# Tuning an antibody Fv against an Asp23/Gls24 family protein

The target, an Asp23/Gls24 family envelope stress response protein from a Chloroflexota bacterium: MSEQLGTVTVAPDVIREIVRQTARAIPGVARMDTFQSPRVNRLLTARAATGIALDLDADLATIDLFIIAEPDAPMLSLGQTLQREIQRAVEDGLGMSVKQINVHIEDVADRFATTPE

The starting Fv: VH: DVQLQESGPSLVKPSQTLSLTCSVTGDSVSRQQWSWIRKFPGNRLEYMGYVRKNGSLNYNPSLKSRISITRDTSKNQYYLDLNSVTTEDTATYYCANLVNGYWGQGTLVTVSA VL: DIVLTQSPATLSVTPGNSVSLSCRASQSVKLLLHWYQQKSHESPRLLIKYASTLNSGIPSRFSGSGSGTDFTLSINSVETEDFGMYFCQQLHLDPYTFGGGTKLEIK

Backbone model:
């Protein structure tokens, strides 16, 4: 009677940070697409703060990334590379299962401007 | 709770195959990733490989030509085969779940003529 | 391979004092670093997972900090049961690797 079922072994914030760091390291990703609210976004979802939405269903993760791409990035191969590298990081490093990784390329960075955060 | 127990021979001759079994209780071998680690004399730990939840494998490239990890979900066990052993393979072998930090007690395997 | 360099190799301490153990990675491992304790004739015991998360059942005098390449395990008010070997381990890139260890011994 002392069994604990459904215990999460990895905090969602650790998952988001690993996903964020992995995505930011991929050539063609300029930045995560976060809300640029100059104020505190306490009422916003973790997606708004990090550019990553997680849906954890038992031991399965659905991950949505929202990114700003570099100019001239090859978008299909960028998306596929992101999916592959994030799946590896989450499954191998965090020991979780990945149900789905959705890559949302929300905009393209300005070629001649400093990339905003 | 989750427990791991290694079993197998403590002495293996050079050129033979080292075969070990890990018995898992408290969780299903298909629900987690499960590793083999060894500790050499002198306290050096070496990751050998693991089997993923979906049954696919990850091997240390230094062992890739000699290592095989398999599992049997009906017995809730997973296995290590290390081919063509030499005296340099003498070590304490552990089964482990590295993500959650579950380790067996370890079994010393000596490779000697 | 990612090399994990632990320092010091040996640390002598009087019980009751606090210590910090260092682990440095040859390249970023993000947060994917565990800390283990191993006493003689025992299995490794997971203390800290993912750089700073205290594992269930581990006394709160243990803590971890760092990310990227530089990590620290801290033990506040060392107890006699804390003596033994301490290892860091990265789970970022294949093959996973372990540090060479720090031996914590009584002064």
């Amino acid at each position: 009677m002392s069994e604990q079922l459904g215990t999460v072994t990895v905090a969602p914030d650790v998952i988001r940070e690993i996903v964020r760091q992995t995505a930011r390291a991929i050539p063609g990703v300029a930045r995560m697409d976060t809300f640029q609210s100059p104020r505190v976004n306490r009422l916003l979802t973790a997606r708004a703060a990090t550019g990553i939405a997680l849906d954890l269903d038992a031991d399965l993760a659905t991950i949505d990334l929202f990114i700003i791409a570099e100019p001239d990035a090859p978008m299909l191969s960028l998306g596929q590379t992101l999916q592959r590298e994030i799946q590896r990081a989450v499954e191998d490093g965090l020991g979780m299962s990945v149900k789905q990784i959705n890559v949302h390329i929300e905009d393209v960075a300005d070629r001649f401007a400093t990339t905003p955060e | 709770d989750v427990q791991l127990q290694e079993s197998g021979p403590s002495l293996v001759k050079p050129s033979q195959t080292l075969s070990l079994t890990c018995s898992v209780t408290g969780d299903s071998v298909s629900r987690q990733q499960w590793s083999w680690i060894r500790k050499f004399p002198g306290n050096r730990l070496e990751y050998m490989g693991y089997v993923r939840k979906n049954g696919s494998l990850n091997y240390n490239p230094s062992l890739k030509s000699r290592i095989s990890i398999t599992r049997d979900t009906s017995k809730n066990q997973y296995y290590l085969d290390l081919n063509s052993v030499t005296t340099e393979d003498t070590a304490t072998y552990y089964c482990a779940n590295l993500v959650n930090g579950y380790w067996g007690q370890g079994t010393l395997v000596t490779v000697s003529a | 391979d990612i090399v994990l360099t632990q320092s010091p190799a040996t640390l002598s301490v009087t019980p009751g004092n606090s210590v910090s153990l260092s682990c440095r990675a040859s390249q970023s491992v993000k947060l994917l670093l565990h800390w283990y304790q191993q006493k003689s004739h025992e299995s490794p015991r997971l203390l800290i997972k993912y750089a700073s998360t205290l594992n269930s059942g581990i006394p709160s005098r243990f803590s971890g900090s760092g990310s990227g390449t530089d990590f620290t395990l801290s033990i506040n008010s060392v107890e006699t049961e804390d003596f033994g070997m301490y290892f860091c381990q990265q789970l970022h890139l294949d093959p996973y690797t372990f540090g060479g260890g720090t031996k914590l011994e009584i002064k």

Residues are numbered sequentially along each chain, not by an antibody scheme. Binder residues are marked VH or VL, and unmarked ones belong to the target. Everything said here about structures and binding comes from computational prediction, not measurement.

The site spans two helical stretches, Val14 to Thr22 and Arg88 to Leu94, and nearby loops. VL covers a largely hydrophobic patch around Val14, Ile18, Gly93 and Leu94. The VH side is more polar: VH Arg52 forms a salt bridge with Asp92, and VH Gln33 and VH Lys53 hydrogen-bond to the backbone of Asp92 and Gly95, respectively.

## Around Leu94

The first mutant combines VH Val99→Phe in CDR-H3 with VL Tyr50→Met in CDR-L2, and ranks lower than the starting design. VH Val99 rests against Leu94 and Gly95, while VL Tyr50 covers Val10, Val14 and Leu94 and hydrogen-bonds to the Gly93 backbone. Methionine cannot replace that bond, and phenylalanine may crowd the loop. The mutant has no reliable pose, and neither change can be blamed alone.

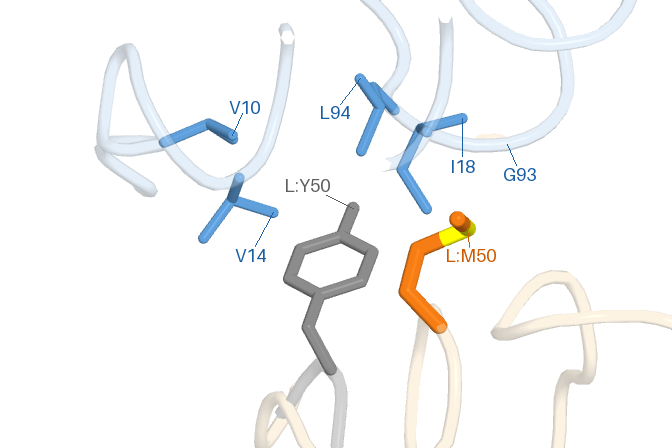
VL Tyr50→Met, with the old side chain gray, the new one orange, and target residues Val10, Val14, Ile18, Gly93 and Leu94 blue. Dashes in these pictures mark polar contacts in a single prediction; the description keeps to bonds found in a majority of the models.

Pairing VH Tyr50→Trp in CDR-H2 with VL Tyr50→Lys is expected to reduce affinity. VH Tyr50 only grazes Asp92 in the starting model, and the new contacts are uncertain. Putting a charge where the VL ring meets hydrophobic residues is a plausible cost, though the bulkier tryptophan could also contribute.

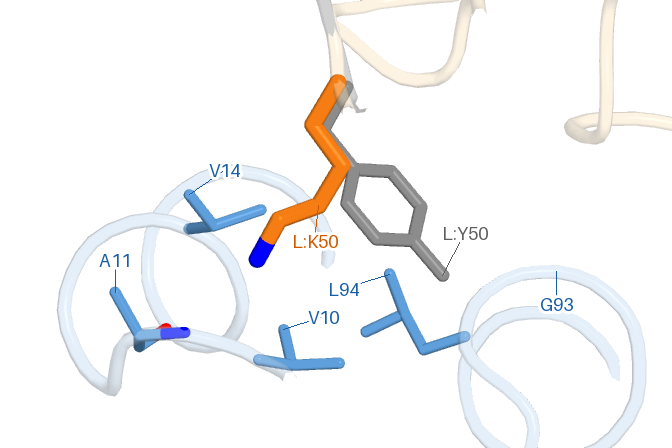
VL Tyr50→Lys, laid onto the earlier design's pose, near Val10, Val14, Gly93 and Leu94.

## CDR-L1 and the Ile18 helix

VL Leu31→Met ranks lower than the starting design. The leucine lies against Glu17 and Ile18. A longer, more flexible methionine may fit that surface less snugly, but the complex is too uncertain to show it.

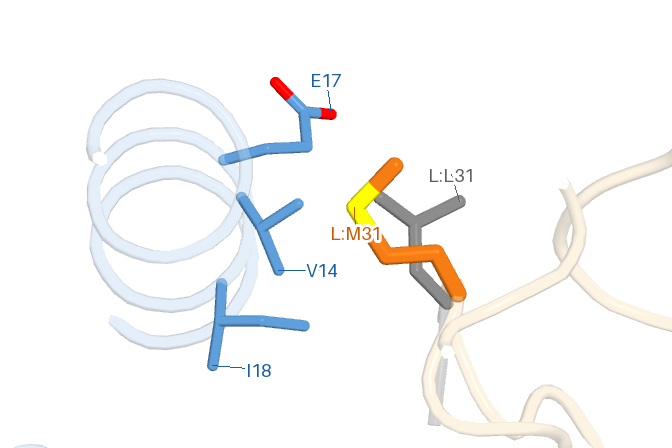
VL Leu31→Met beside Val14, Glu17 and Ile18.

Next door, VL Leu32→Ile is expected to reduce affinity. The leucine spans both helices, touching Ile18, Gly93 and Leu94. Isoleucine is similarly hydrophobic but branches closer to the backbone, so shape probably matters, although no dependable pose emerges.

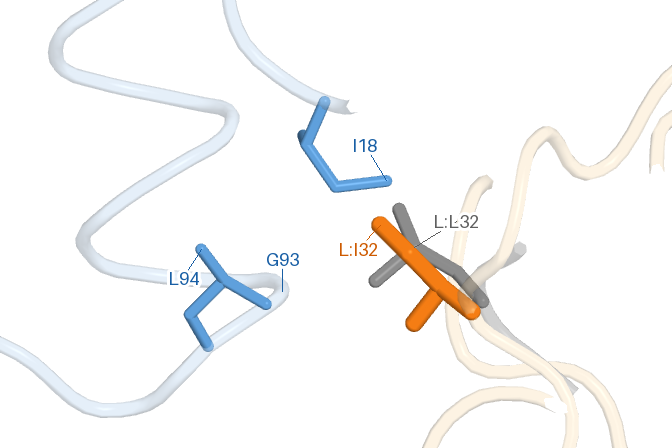
VL Leu32→Ile beside Ile18, Gly93 and Leu94.

VL Lys30→Ile ranks far higher and becomes the best design so far. The lysine lies along Ile18 and Gln21 and hydrogen-bonds to Thr22, whereas the isoleucine simply rests on Gln21. The contacts alone do not explain so large a gain. A compact nonpolar side chain may avoid the cost of immobilizing a lysine and partly stripping water from its charge.

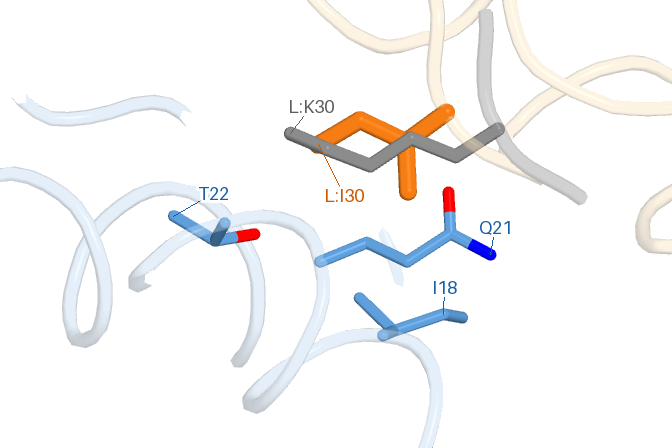
VL Lys30→Ile beside Ile18, Gln21 and Thr22.

## The VH loops and the edges of the site

With VL Ile30 carried forward, VH Asp27→Arg in CDR-H1 plus VH Val99→Ser is expected to reduce affinity sharply. VH Asp27 has no lasting contact with the target, while VH Val99 sits against Gly95. The mutant cannot be placed reliably. Serine may give up useful nonpolar packing, but its effect is inseparable from that of the charge reversal.

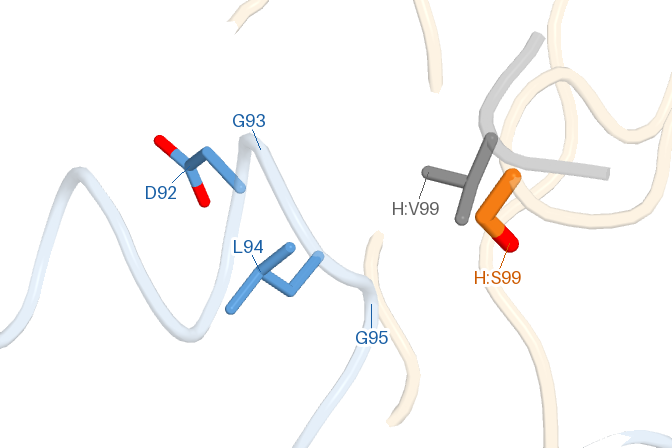
VH Val99→Ser beside Asp92, Gly93, Leu94 and Gly95.

VL Leu31→Met, now tried beside VL Ile30, ranks lower than the best design so far. Methionine keeps Glu17 but trades Ile18 for Gln21. The pose also shifts, and VL Asp94 comes close to the similarly charged Asp92. Two setbacks in different backgrounds suggest that leucine is the better fit against Ile18.

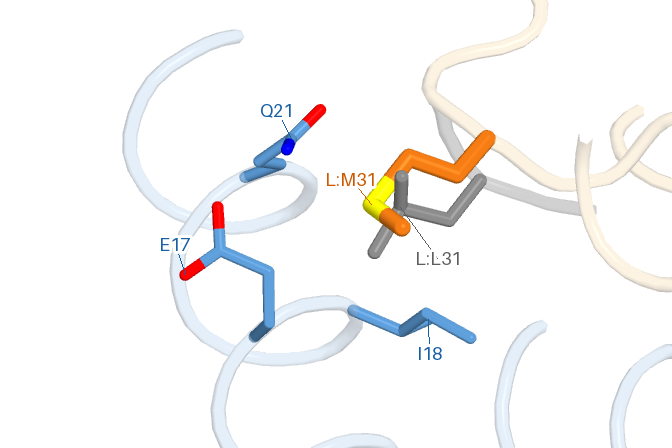
VL Leu31→Met beside Glu17, Ile18 and Gln21.

VH Gly26→Phe in CDR-H1 leaves the ranking essentially unchanged and is not kept. The glycine makes no consistent contact, and the ring only brushes Leu5, apparently too lightly to matter.

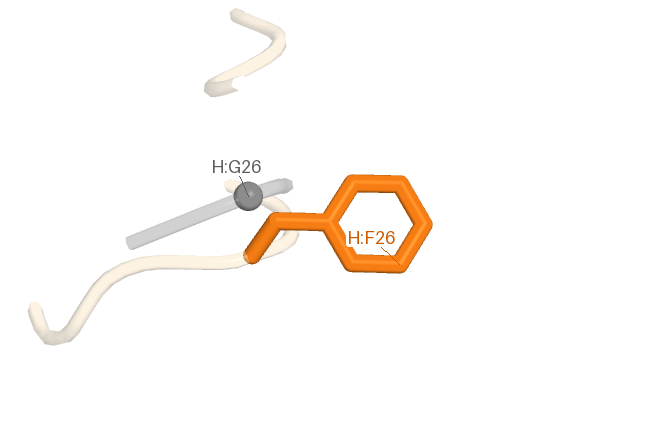
VH Gly26→Phe, with no target residue close enough to draw.

## The helix end, Asp92 to Gly95

Together, VH Tyr50→Val and VL Leu91→Asn in CDR-L3 are expected to enhance affinity, and both enter the best design so far. In the preceding model, VH Tyr50 leans on Asp92 and hydrogen-bonds to it, contacts that valine gives up. Meanwhile, VL Asn91 turns the leucine's faint touch on Gly93 into a hydrogen bond with its backbone. Helix ends like this one expose carbonyls that suit an amide donor, but neither change is tested alone, so the credit belongs to the pair.

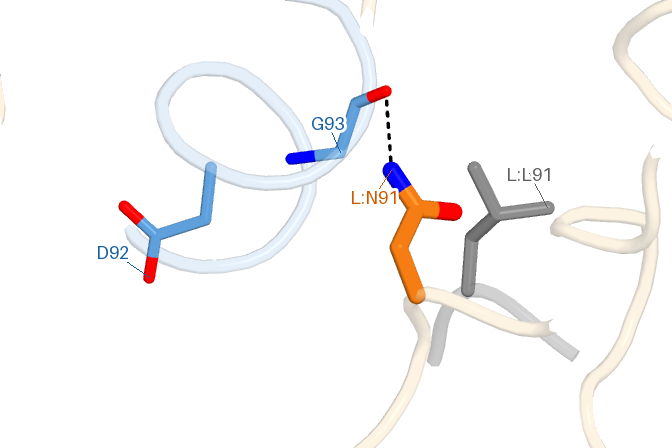
VL Leu91→Asn beside Asp92 and Gly93.

VH Val99→Pro ranks far lower. Proline still touches Gly95, and hydrogen bonds even appear from VH Lys53 to Ser97 and from VL Tyr50 to the Leu94 backbone. These contacts do not account for the drop. Proline's rigid ring and missing backbone NH may strain CDR-H3.

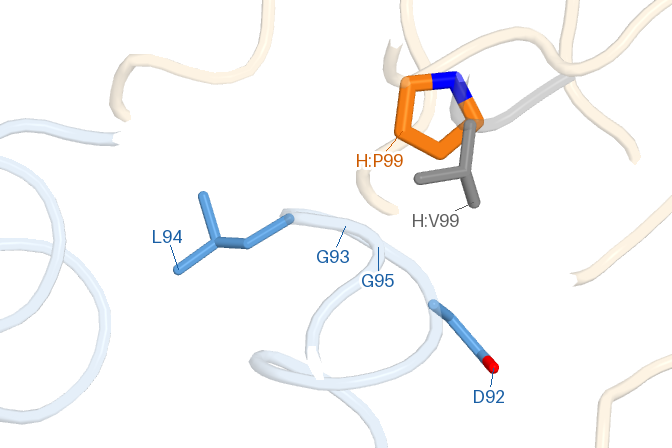
VH Val99→Pro beside Asp92, Gly93, Leu94 and Gly95.

With VL Asp94→Gly in CDR-L3, predicted affinity stays about the same, and the aspartate is retained. Neither residue engages the target steadily. Elsewhere, VH Lys53 gains a hydrogen bond to Ser97 while VH Arg52 loses its packing against Asp92, shifts that may offset each other.

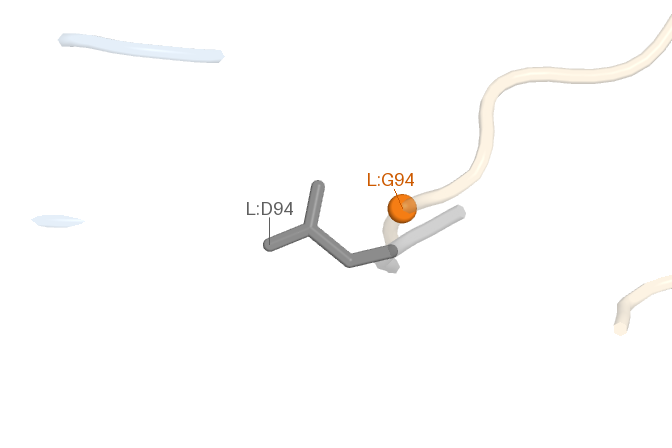
VL Asp94→Gly, with no target residue near enough to show.

## Between the helices and along their flanks

VL Leu32→Phe ranks higher and joins the best design so far. The ring keeps the leucine's contacts with Ile18 and Gly93 and also reaches Ala89. Nearby, VL Tyr50 settles against Val10 and Gly93 and leaves Val14. The small Ala89 and Gly93 probably leave room for a broad, flat side chain between the helices.

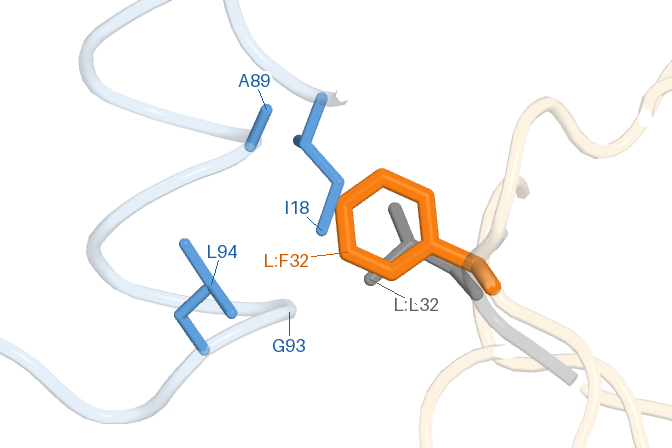
VL Leu32→Phe beside Ile18, Ala89, Gly93 and Leu94.

VL His92→Phe in CDR-L3 ranks about level and is not adopted. Both residues hydrogen-bond to Arg88 through their own backbone, which may be why the side chain matters little. VL Ile30 loses a contact with Thr22 that it makes in the best design so far, at no evident cost.

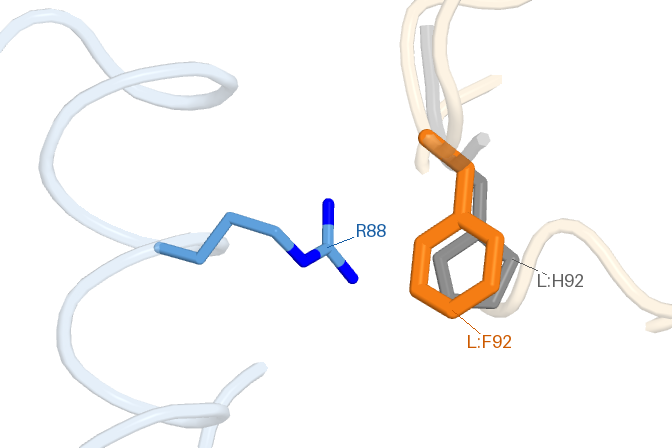
VL His92→Phe beside Arg88.

VL Phe32→Glu is expected to reduce affinity greatly. The change removes the ring lying on Ile18, Ala89 and Gly93, and no trustworthy pose results. Burying a carboxylate against this nonpolar patch is the likely penalty.

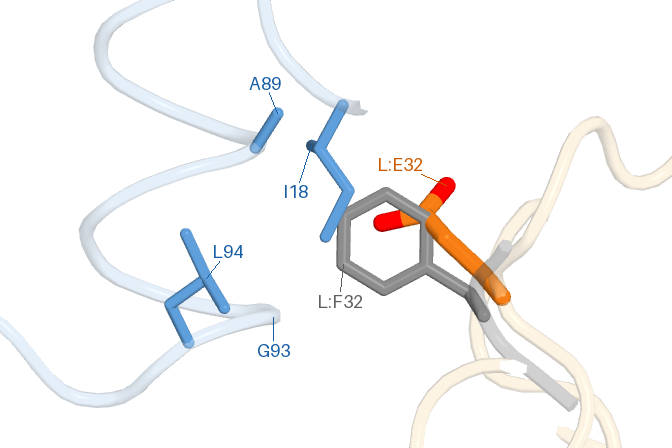
VL Phe32→Glu, laid onto the earlier design's pose, near Ile18, Ala89, Gly93 and Leu94.

VH Val99→Leu makes no appreciable difference to the ranking, so valine stays. Instead of resting on Gly95, leucine skims Val8 and the stretch from Asp92 to Gly95. The position seems to tolerate a slightly larger aliphatic side chain without benefiting from it.

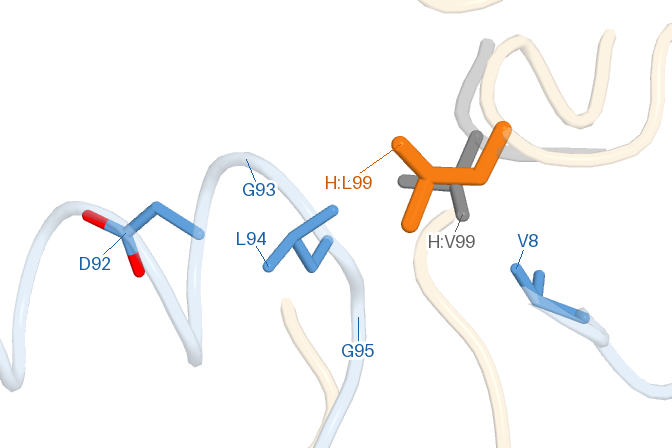
VH Val99→Leu beside Val8, Asp92, Gly93, Leu94 and Gly95.

VL Phe32→Ile ranks lower. Isoleucine retains Ile18 and Gly93 but falls short of Ala89, and its neighbors rearrange. VL Asn91 loses its hydrogen bond to Gly93, VL Ile30 leaves Thr22, VL Tyr50 exchanges packing on Gly93 for Val14, and VL Asp94 approaches the negative Asp92. The aromatic ring may therefore help seat the surrounding loops as well as fill the gap.

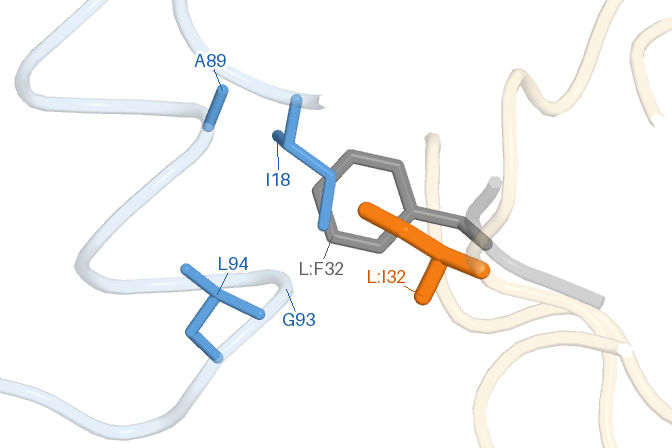
VL Phe32→Ile beside Ile18, Ala89, Gly93 and Leu94.

## The whole interface

The best design overall carries VH Tyr50→Val, VL Lys30→Ile, VL Leu32→Phe and VL Leu91→Asn. It ranks far higher than the start, and its interface is predicted with confidence.

Its sequence: VH: DVQLQESGPSLVKPSQTLSLTCSVTGDSVSRQQWSWIRKFPGNRLEYMGVVRKNGSLNYNPSLKSRISITRDTSKNQYYLDLNSVTTEDTATYYCANLVNGYWGQGTLVTVSA VL: DIVLTQSPATLSVTPGNSVSLSCRASQSVILFLHWYQQKSHESPRLLIKYASTLNSGIPSRFSGSGSGTDFTLSINSVETEDFGMYFCQQNHLDPYTFGGGTKLEIK

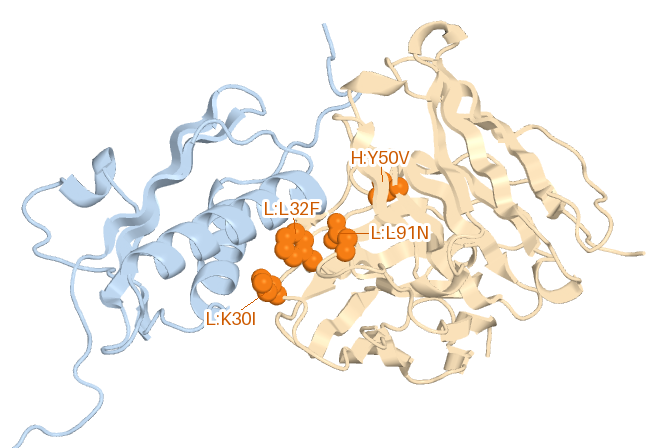
The final complex, with the target pale blue, the binder pale orange, and side chains that differ from the start as orange spheres.

The predictions favor a well-shaped hydrophobic surface over the Ile18 helix: VL Ile30 on Gln21 and Thr22, VL Leu31 on Glu17 and Ile18, and the aromatic VL Phe32 reaching from Ile18 to Ala89 and Gly93. VL Tyr50 adds a ring against Val10 and Leu94 and a hydrogen bond to the Gly93 backbone. At VH position 99, beside Gly95, valine and leucine serve about equally well.

Around the end of the other helix, the favored design supplies polar partners. VH Arg52 pairs with Asp92, and VH Lys53 with Asp59 and the Gly95 backbone. VH Gln33 hydrogen-bonds to the backbone of Glu91 and Asp92, and the backbone of VL His92 holds Arg88. VL Asn91, favored together with VH Val50, bonds to the Gly93 backbone. The roles of VH Gln33, VH Arg52 and VH Lys53 rest on modelled contacts alone, since no mutant alters them.

The predictions disfavor lysine at VL 30, methionine at VL 31, isoleucine and especially glutamate at VL 32, and proline at VH 99. Replacing VL Tyr50, or putting serine or phenylalanine at VH 99, also looks unfavorable, though only on the evidence of paired changes.